# Minibinder substitutions on a RidA surface

The binder covered a mostly loop-built surface of RidA, an enamine deaminase from Acetobacteraceae. Prolines, glycines and exposed backbone lay there among hydrophobic and charged side chains. All structures and binding effects described here were computed, not measured.

Target sequence: MPEITRFMPPKGGRAYPPFAQSVRHGPTLYVSGIGPMGPDGVPEGFEAQFALVMQHLHRALKEGGSDMQNILKANVLLTRVEDVALMNRLYAEAFPADHLPARTTCVVAALPVPEFLLEIECIAAVY

Starting binder, a three-helix design of 68 residues: MSKKEIEKEAKEKRKRFKKLAKKERKKLKKEYGFDKEQVNEVMQYVSYYFFRERDQSLEDLVEDYLNR

Predicted starting complex, target first:
Amino acid sequence: MPEITRFMPPKGGRAYPPFAQSVRHGPTLYVSGIGPMGPDGVPEGFEAQFALVMQHLHRALKEGGSDMQNILKANVLLTRVEDVALMNRLYAEAFPADHLPARTTCVVAALPVPEFLLEIECIAAVY
Amino acid sequence: MSKKEIEKEAKEKRKRFKKLAKKERKKLKKEYGFDKEQVNEVMQYVSYYFFRERDQSLEDLVEDYLNR
């Protein structure tokens, strides 16, 4: 039977938030939506936010036993339609051209943190 | 709230976080002897709650992490 492993975010004195950072089930990893929130807060501007999201995505994939080359599906959630073109350019530079995942891109009414311009979630293969 | 008002509040909240965080980073280094990595670990935790849960004291969040 395939094992289920839940990778939890770092914990302080508060209870964990009500979701895992990622969940691995057999050969598949499900990564929760990653927003651009870091030690210096939420950076200003789409390019800076995209870079921070990528940094977090790389780390989350590695912790779950995967990497960028093994992403099967990515969901890119934006809050502003004018950011789609810039997102596509940055995405093309950040994701491996010979291992492109399936992708959904949508512009949503809001994300849980008003300062966020994007979040990315993904499903990845694990070896 | 209008798009312009949301952007103004976001800019103000980033400035407030930056100012308060600078004070706490100095305190962590000086009083606890933390290196950059240790300080960043604290600030990652603090950032999560500060931006997701409105009206949180940054100082209280730091103390919450340290008392874990």

Helix 2 of the binder lay between target loops G12–P17 and M37–E44, with target V113–E115 near its end. Helices 1 and 3 flanked it. Every substitution was made in the binder and compared with the current lead, initially the starting design.

## 1. R14→E + Y45→R + Y48→F + E53→R

Binder R14 in helix 1 rested on target P43 and E44. In helix 2, Y45 met target G12, and Y48 target P17 and M37. Loop residue E53 paired with target R14. Predicted binding was far weaker, and no reliable complex emerged. Both charge reversals may have brought like charges together.

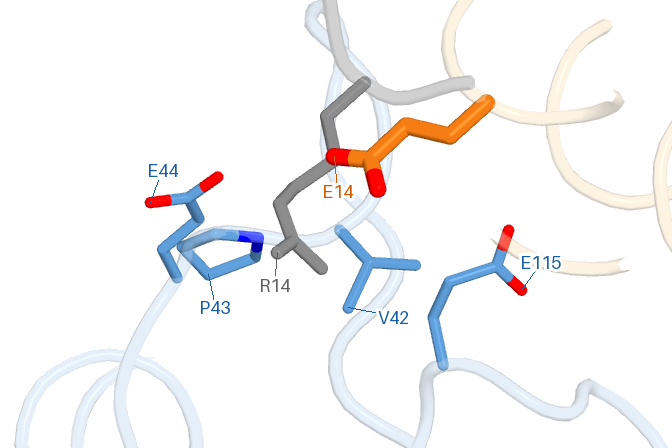
R14→E near target V42, P43, E44 and E115, with the old side chain gray, the new one orange and target residues blue. Throughout, dashed lines are the polar contacts of just the one model drawn; the description keeps to bonds found in a majority of the models.

## 2. K11→E + Y65→R

Binder K11 in helix 1 grazed target E44, and Y65 in helix 3 grazed target K11–G13. The calculation strongly disfavored the variant and could not place it confidently. Repulsion at either site was possible, although such light contacts explained little.

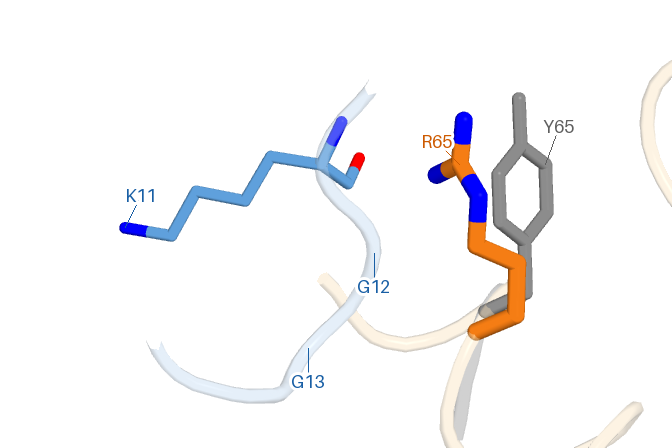
Y65→R, overlaid on the earlier pose, near target K11, G12 and G13.

## 3. N40→Q + R54→I

Binder N40 in helix 2 lay against target P39, while loop residue R54 touched target P114 and formed a salt bridge with E115. Predicted affinity was essentially unchanged, and the lead stayed. Q40 still met the proline, but I54 only brushed target A15. Binder K13 now touched target E115, perhaps offsetting the lost bridge.

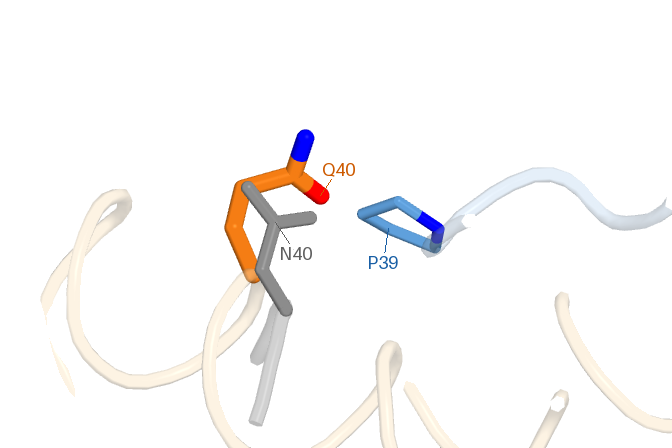
N40→Q beside target P39.

## 4. K29→R + N40→D + Y49→G + R68→L

Binder K29 had no lasting contact, N40 touched target P39, and terminal R68 touched target G12. Y49 in helix 2 leaned on target R14 and hydrogen-bonded to the A15 backbone. The variant was superior by the score and became the current lead.

D40 kept the proline contact, G49 just reached target A15, and R29 and L68 had no steady partner. Binder Y45 moved from target G12 to P10. Removing the ring at 49 may have given that loop room, but no substitution was tested alone.

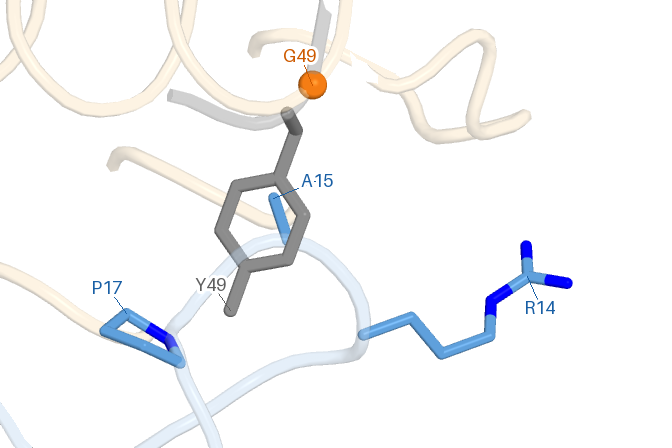
Y49→G near target R14, A15 and P17.

## 5. K13→Q + Q56→F

Binder K13 in helix 1 formed a salt bridge with target E115, and loop residue Q56 skimmed target A15. Predicted affinity fell. F56 settled against target R14 and A15, but Q13 scarcely reached E115, and binder R54 and D64 lost hydrogen bonds to the target's R14 and G13 backbone. The added packing apparently did not cover these losses.

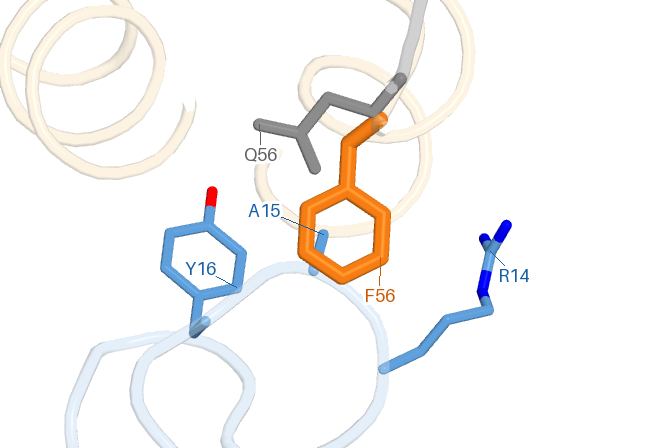
Q56→F near target R14, A15 and Y16.

## 6. Y45→F + L61→H

Binder Y45 rested on target P10, and L61 in helix 3 lightly touched target A15. The variant was far inferior by the score. Neither new residue held a contact. The tyrosine hydroxyl may have mattered beside this backbone-rich loop, or histidine may have disturbed the packing of helix 3.

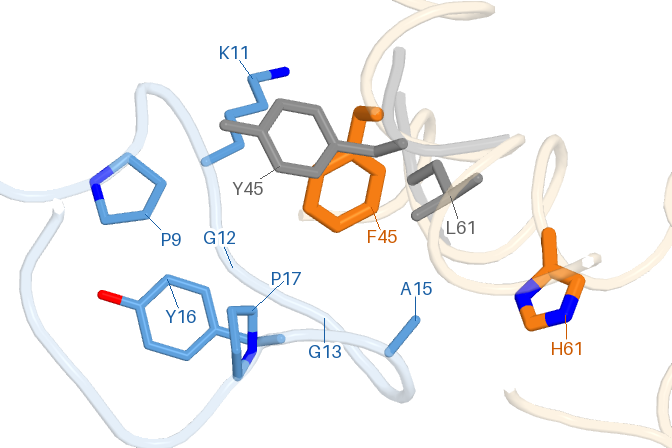
Y45→F + L61→H near target P9, K11–G13 and A15–P17.

## 7. G49→S + D55→E

Binder G49 just reached target A15, and loop residue D55 just reached target R14. Predicted binding was weaker. Both light contacts disappeared, as did that of binder R52 with target V113. Even a small side chain at 49 may have nudged the target loop, though the longer acid at 55 could also have been responsible.

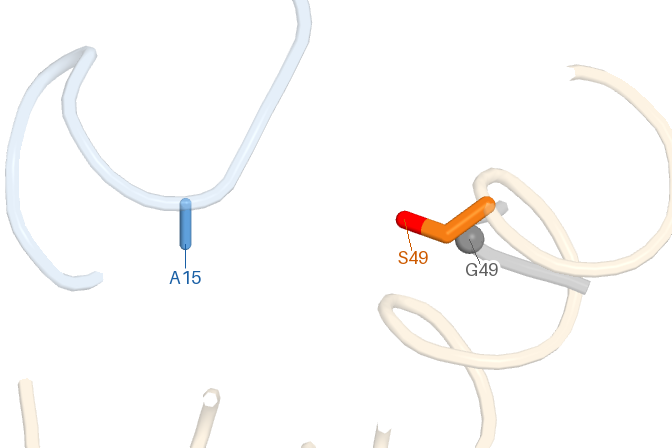
G49→S beside target A15.

## 8. E41→M + Y45→W

In helix 2, binder E41 had no steady partner and Y45 lay on target P10. Predicted affinity fell sharply. W45 covered target P9 and P10, and M41 brushed P10, but binder Y48 left target P17. The larger indole possibly bought its proline packing at its neighbors' expense.

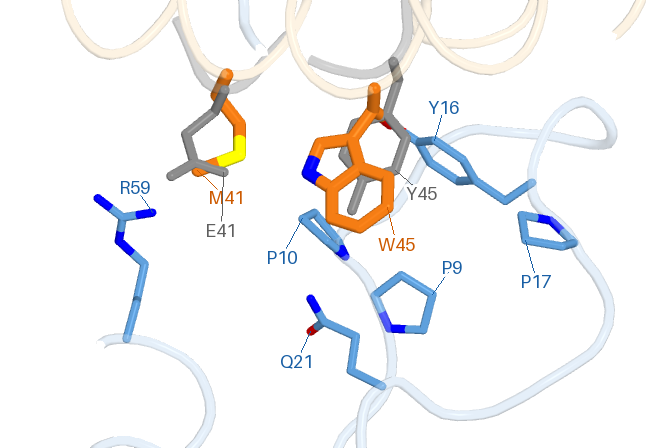
Y45→W + E41→M near target P9, P10, Y16 and P17.

## 9. F17→L + Q44→G + Y45→E + Q56→R

Binder F17 in helix 1 lay across target D40 and G41. Q44 hydrogen-bonded to the target's M37 backbone and touched G38, Y45 met target P10, and Q56 skimmed target A15. The calculation heavily disfavored this set and found no dependable pose. Removing aromatic rings while adding a flexible glycine to helix 2 probably stripped away too much packing.

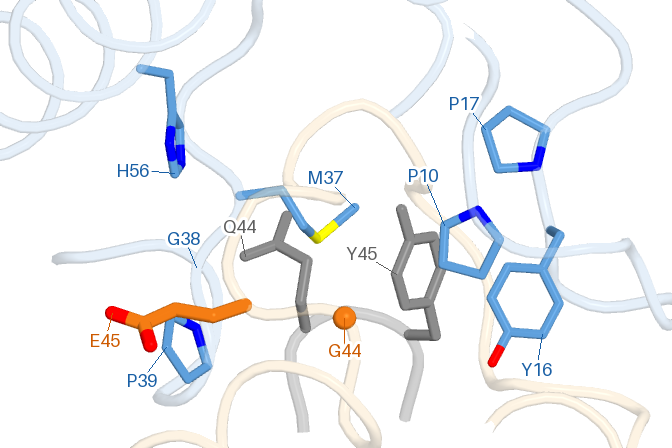
Y45→E + Q44→G, overlaid on the earlier pose, near target P10, Y16, P17 and M37–P39.

## 10. F17→G + Q44→L + D55→E + N67→V

Binder F17 covered target D40 and G41, and Q44 engaged target M37 and G38. D55 and N67 grazed target R14 and K11, respectively. Predicted binding was much weaker. L44 retained packing, E55 and V67 lost touch, and G17 hardly reached target D40. Binder R14 and R25 lost hydrogen bonds to the same loop, suggesting that the ring had helped seat helix 1.

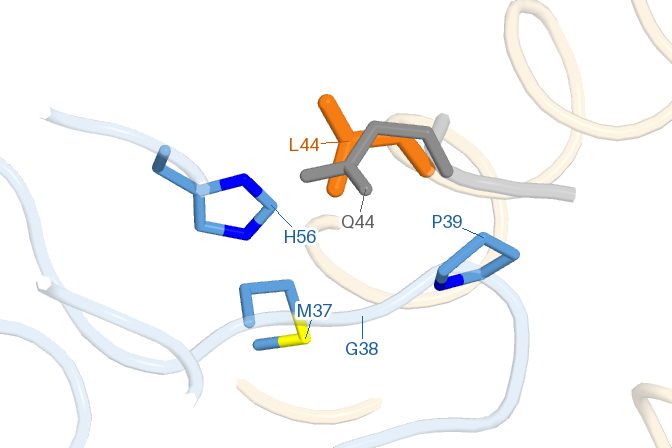
Q44→L near target M37, G38, P39 and H56.

## 11. K11→L + F17→M

Binder K11 sat at the edge of target E44, and F17 lay over target D40 and G41. The variant was markedly inferior by the score, with no trustworthy placement. Glycine leaves its backbone open to a flat ring, which flexible methionine may have replaced poorly. The loss of lysine could also have contributed.

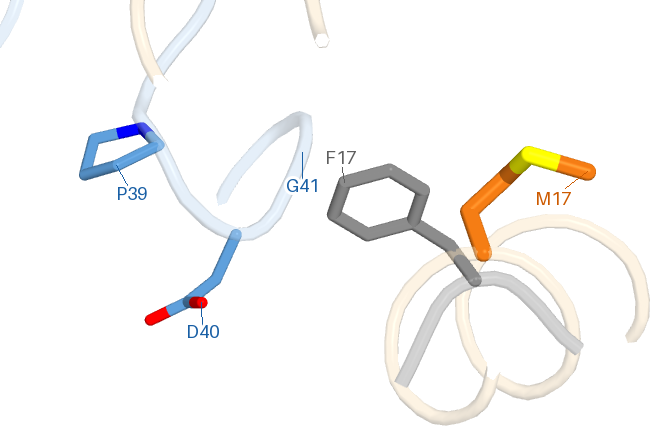
F17→M near target P39, D40 and G41.

## 12. D40→F + S47→H

Binder D40 touched target P39. S47, midway along helix 2, sat against target M37 and hydrogen-bonded to the G38 backbone. Predicted affinity dropped steeply, and the binder's position was unresolved. Histidine was plausibly too large for a site so close to the target backbone, though F40 added bulk as well.

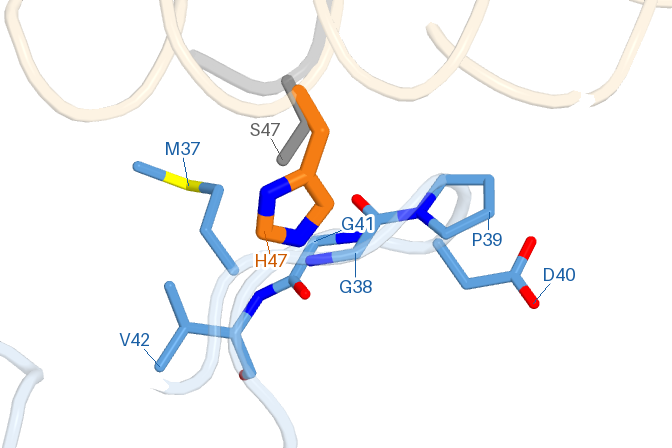
S47→H, overlaid on the earlier pose, near target M37–V42.

## 13. Q44→M + Y45→F + S47→P + D64→K

Binder Q44 and S47 held target M37 and G38, and Y45 met target P10. D64 in helix 3 touched target G12 and hydrogen-bonded to the G13 backbone. The calculation strongly disfavored the variant, yielding no convincing complex. Proline likely distorted helix 2, and K64 brought positive charge toward an already basic loop.

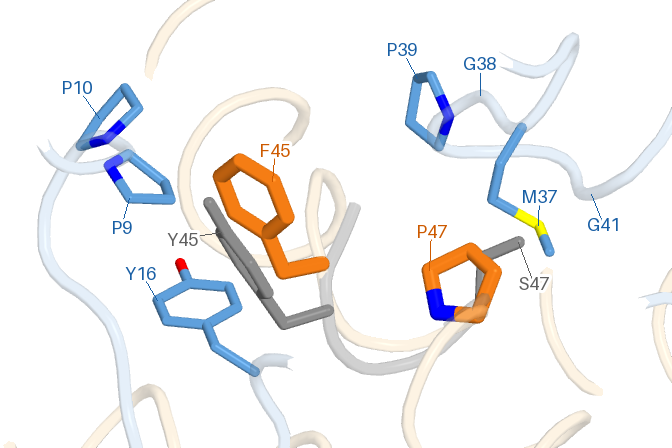
Y45→F + S47→P near target P9, P10, Y16 and M37–P39.

## 14. E41→F + F51→Q

Binder E41 made no lasting contact, whereas F51, late in helix 2, nestled among target M37, G41, V42 and E115. Predicted binding was far weaker. F41 only brushed target P10, and Q51 touched just target M37 and V113. A polar amide probably filled this largely nonpolar site less well than a ring.

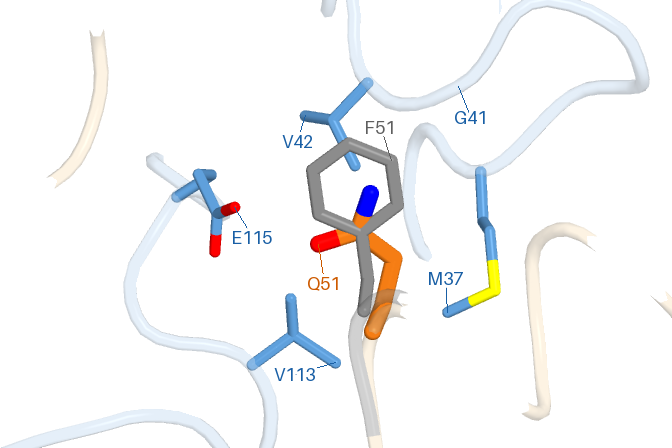
F51→Q near target M37, G41, V42, V113 and E115.

## 15. R14→H + Y48→I + D55→E + D64→W

Binder R14 hydrogen-bonded to the target's V42 and P43 backbone, and Y48 rested on target A15 and P17. D55 grazed target R14, while D64 engaged target G12 and G13. The variant was greatly inferior by the score.

The binder shifted, leaving I48 on target M37, W64 on target P10, and H14 and E55 with only glancing contacts. Histidine presumably lacked arginine's reach, but the movement obscured individual effects.

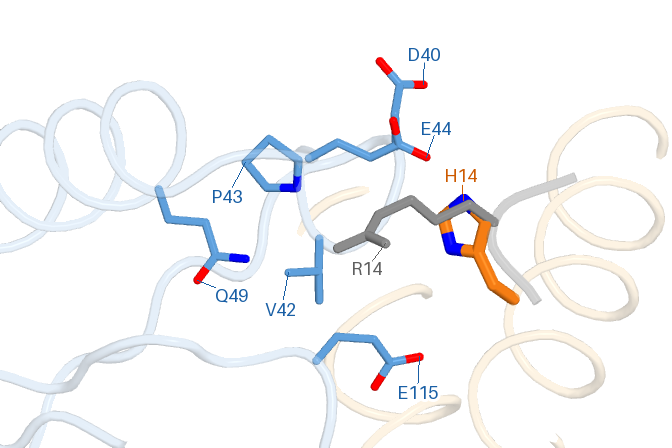
R14→H near target D40, V42–E44 and E115.

## 16. Q44→L + Y48→W

Binder Q44 hydrogen-bonded to the target's M37 backbone and touched G38, while Y48 lay on target A15 and P17. Predicted affinity rose, making this the current lead.

L44 packed against target M37 and G38, and W48 reached target M37 and F116. Binder Y45 gained hydrogen bonds to the target's P10 and K11 backbone. Better hydrophobic filling was the likely benefit. Leucine had also appeared in variant 10, where its companions may have masked any gain.

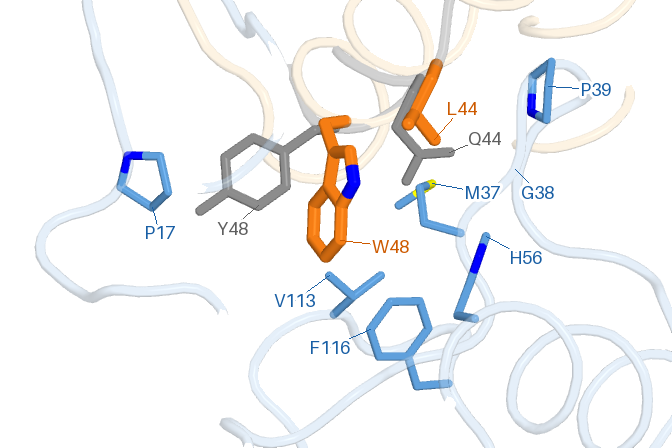
Y48→W + Q44→L near target P17, M37–P39, V113 and F116.

## 17. V46→A + S47→A

Binder V46 had no steady target contact. S47 touched target M37 and hydrogen-bonded to the backbone of G38, P39 and G41. The calculation favored the pair, which was carried forward.

A46 stayed clear of the target, and A47 kept only the methionine contact. Binder Y45 moved onto target G13, trading its bonds to P10 and K11 for one to the R14 backbone. Small, helix-favoring alanines may have improved the fit enough to outweigh serine's lost bonds.

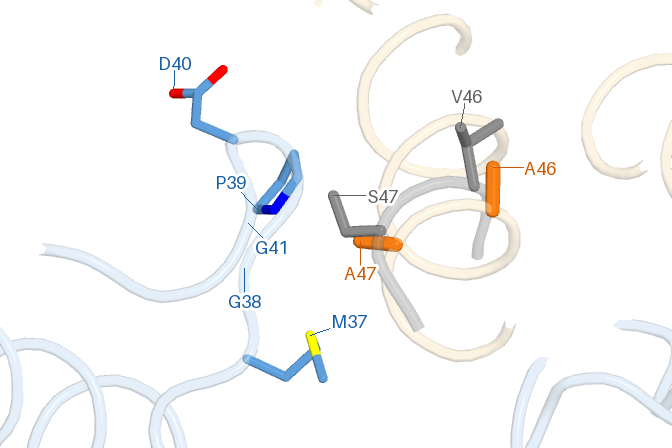
S47→A + V46→A near target M37–G41.

## 18. Y45→I + Y65→S

Binder Y45 lay along target G13, A15 and Y16, hydrogen-bonding to the R14 and A15 backbone. Y65 rested on target K11. Predicted binding was much weaker. I45 retained only target Y16, S65 hardly reached target G13, and binder W48 left target P17. The shorter side chains apparently could not hold this loop.

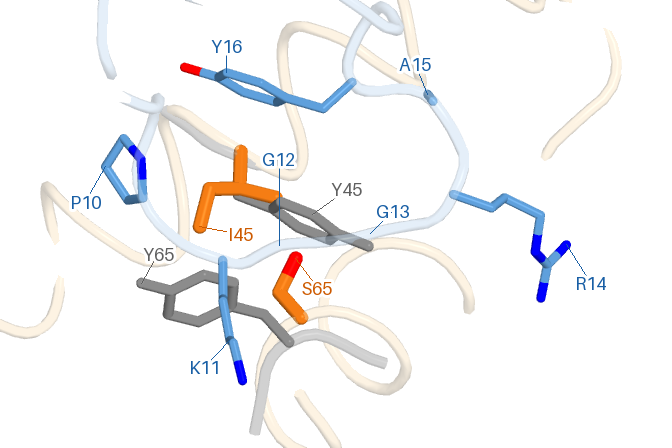
Y45→I + Y65→S near target P10–Y16.

## 19. F17→I + R52→N

Binder F17 covered target D40 and G41. R52, at the end of helix 2, hydrogen-bonded to the target's A15 and Y16 backbone and leaned on P17. Predicted affinity fell substantially. I17 preserved the packing partners, yet binder R14 and R25 lost their hydrogen bonds to target P43 and P39. N52 made only faint contacts, probably being too short to reach the backbone.

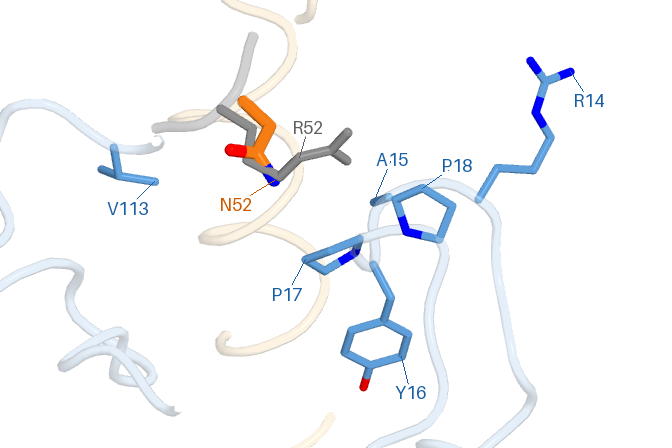
R52→N near target R14–P18 and V113.

## Final design

Variant 17 was the best overall and was far superior to the start by the score, with a confidently modelled interface. It carried K29→R + N40→D + Q44→L + V46→A + S47→A + Y48→W + Y49→G + R68→L.

Final sequence: MSKKEIEKEAKEKRKRFKKLAKKERKKLRKEYGFDKEQVDEVMLYAAWGFFRERDQSLEDLVEDYLNL

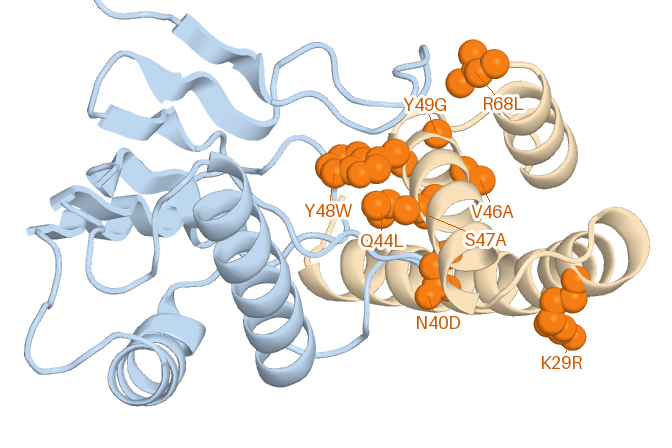
The final complex, with the target pale blue, the binder pale orange and side chains that differ from the start as orange spheres.

## What the predictions favored

The predictions favored a hydrophobic face on helix 2 around target M37, made of binder L44, W48 and F51, with small residues at 46, 47 and 49. They also favored side chains suited to exposed loop backbone: binder Y45 and R52 along target G13–P17, and binder F17 and R14 along target D40–E44. At the rim, binder K3, E7, R25, R54 and D64 formed salt bridges with target E82, R80, D40, E115 and R14, respectively.

Since substitutions always came in groups, these preferences remained inferences. Every variant that replaced binder R14, F17, Y45, F51 or R52 had much weaker predicted binding. The calculations also argued against histidine or proline at 47 and against placing like charges across the interface.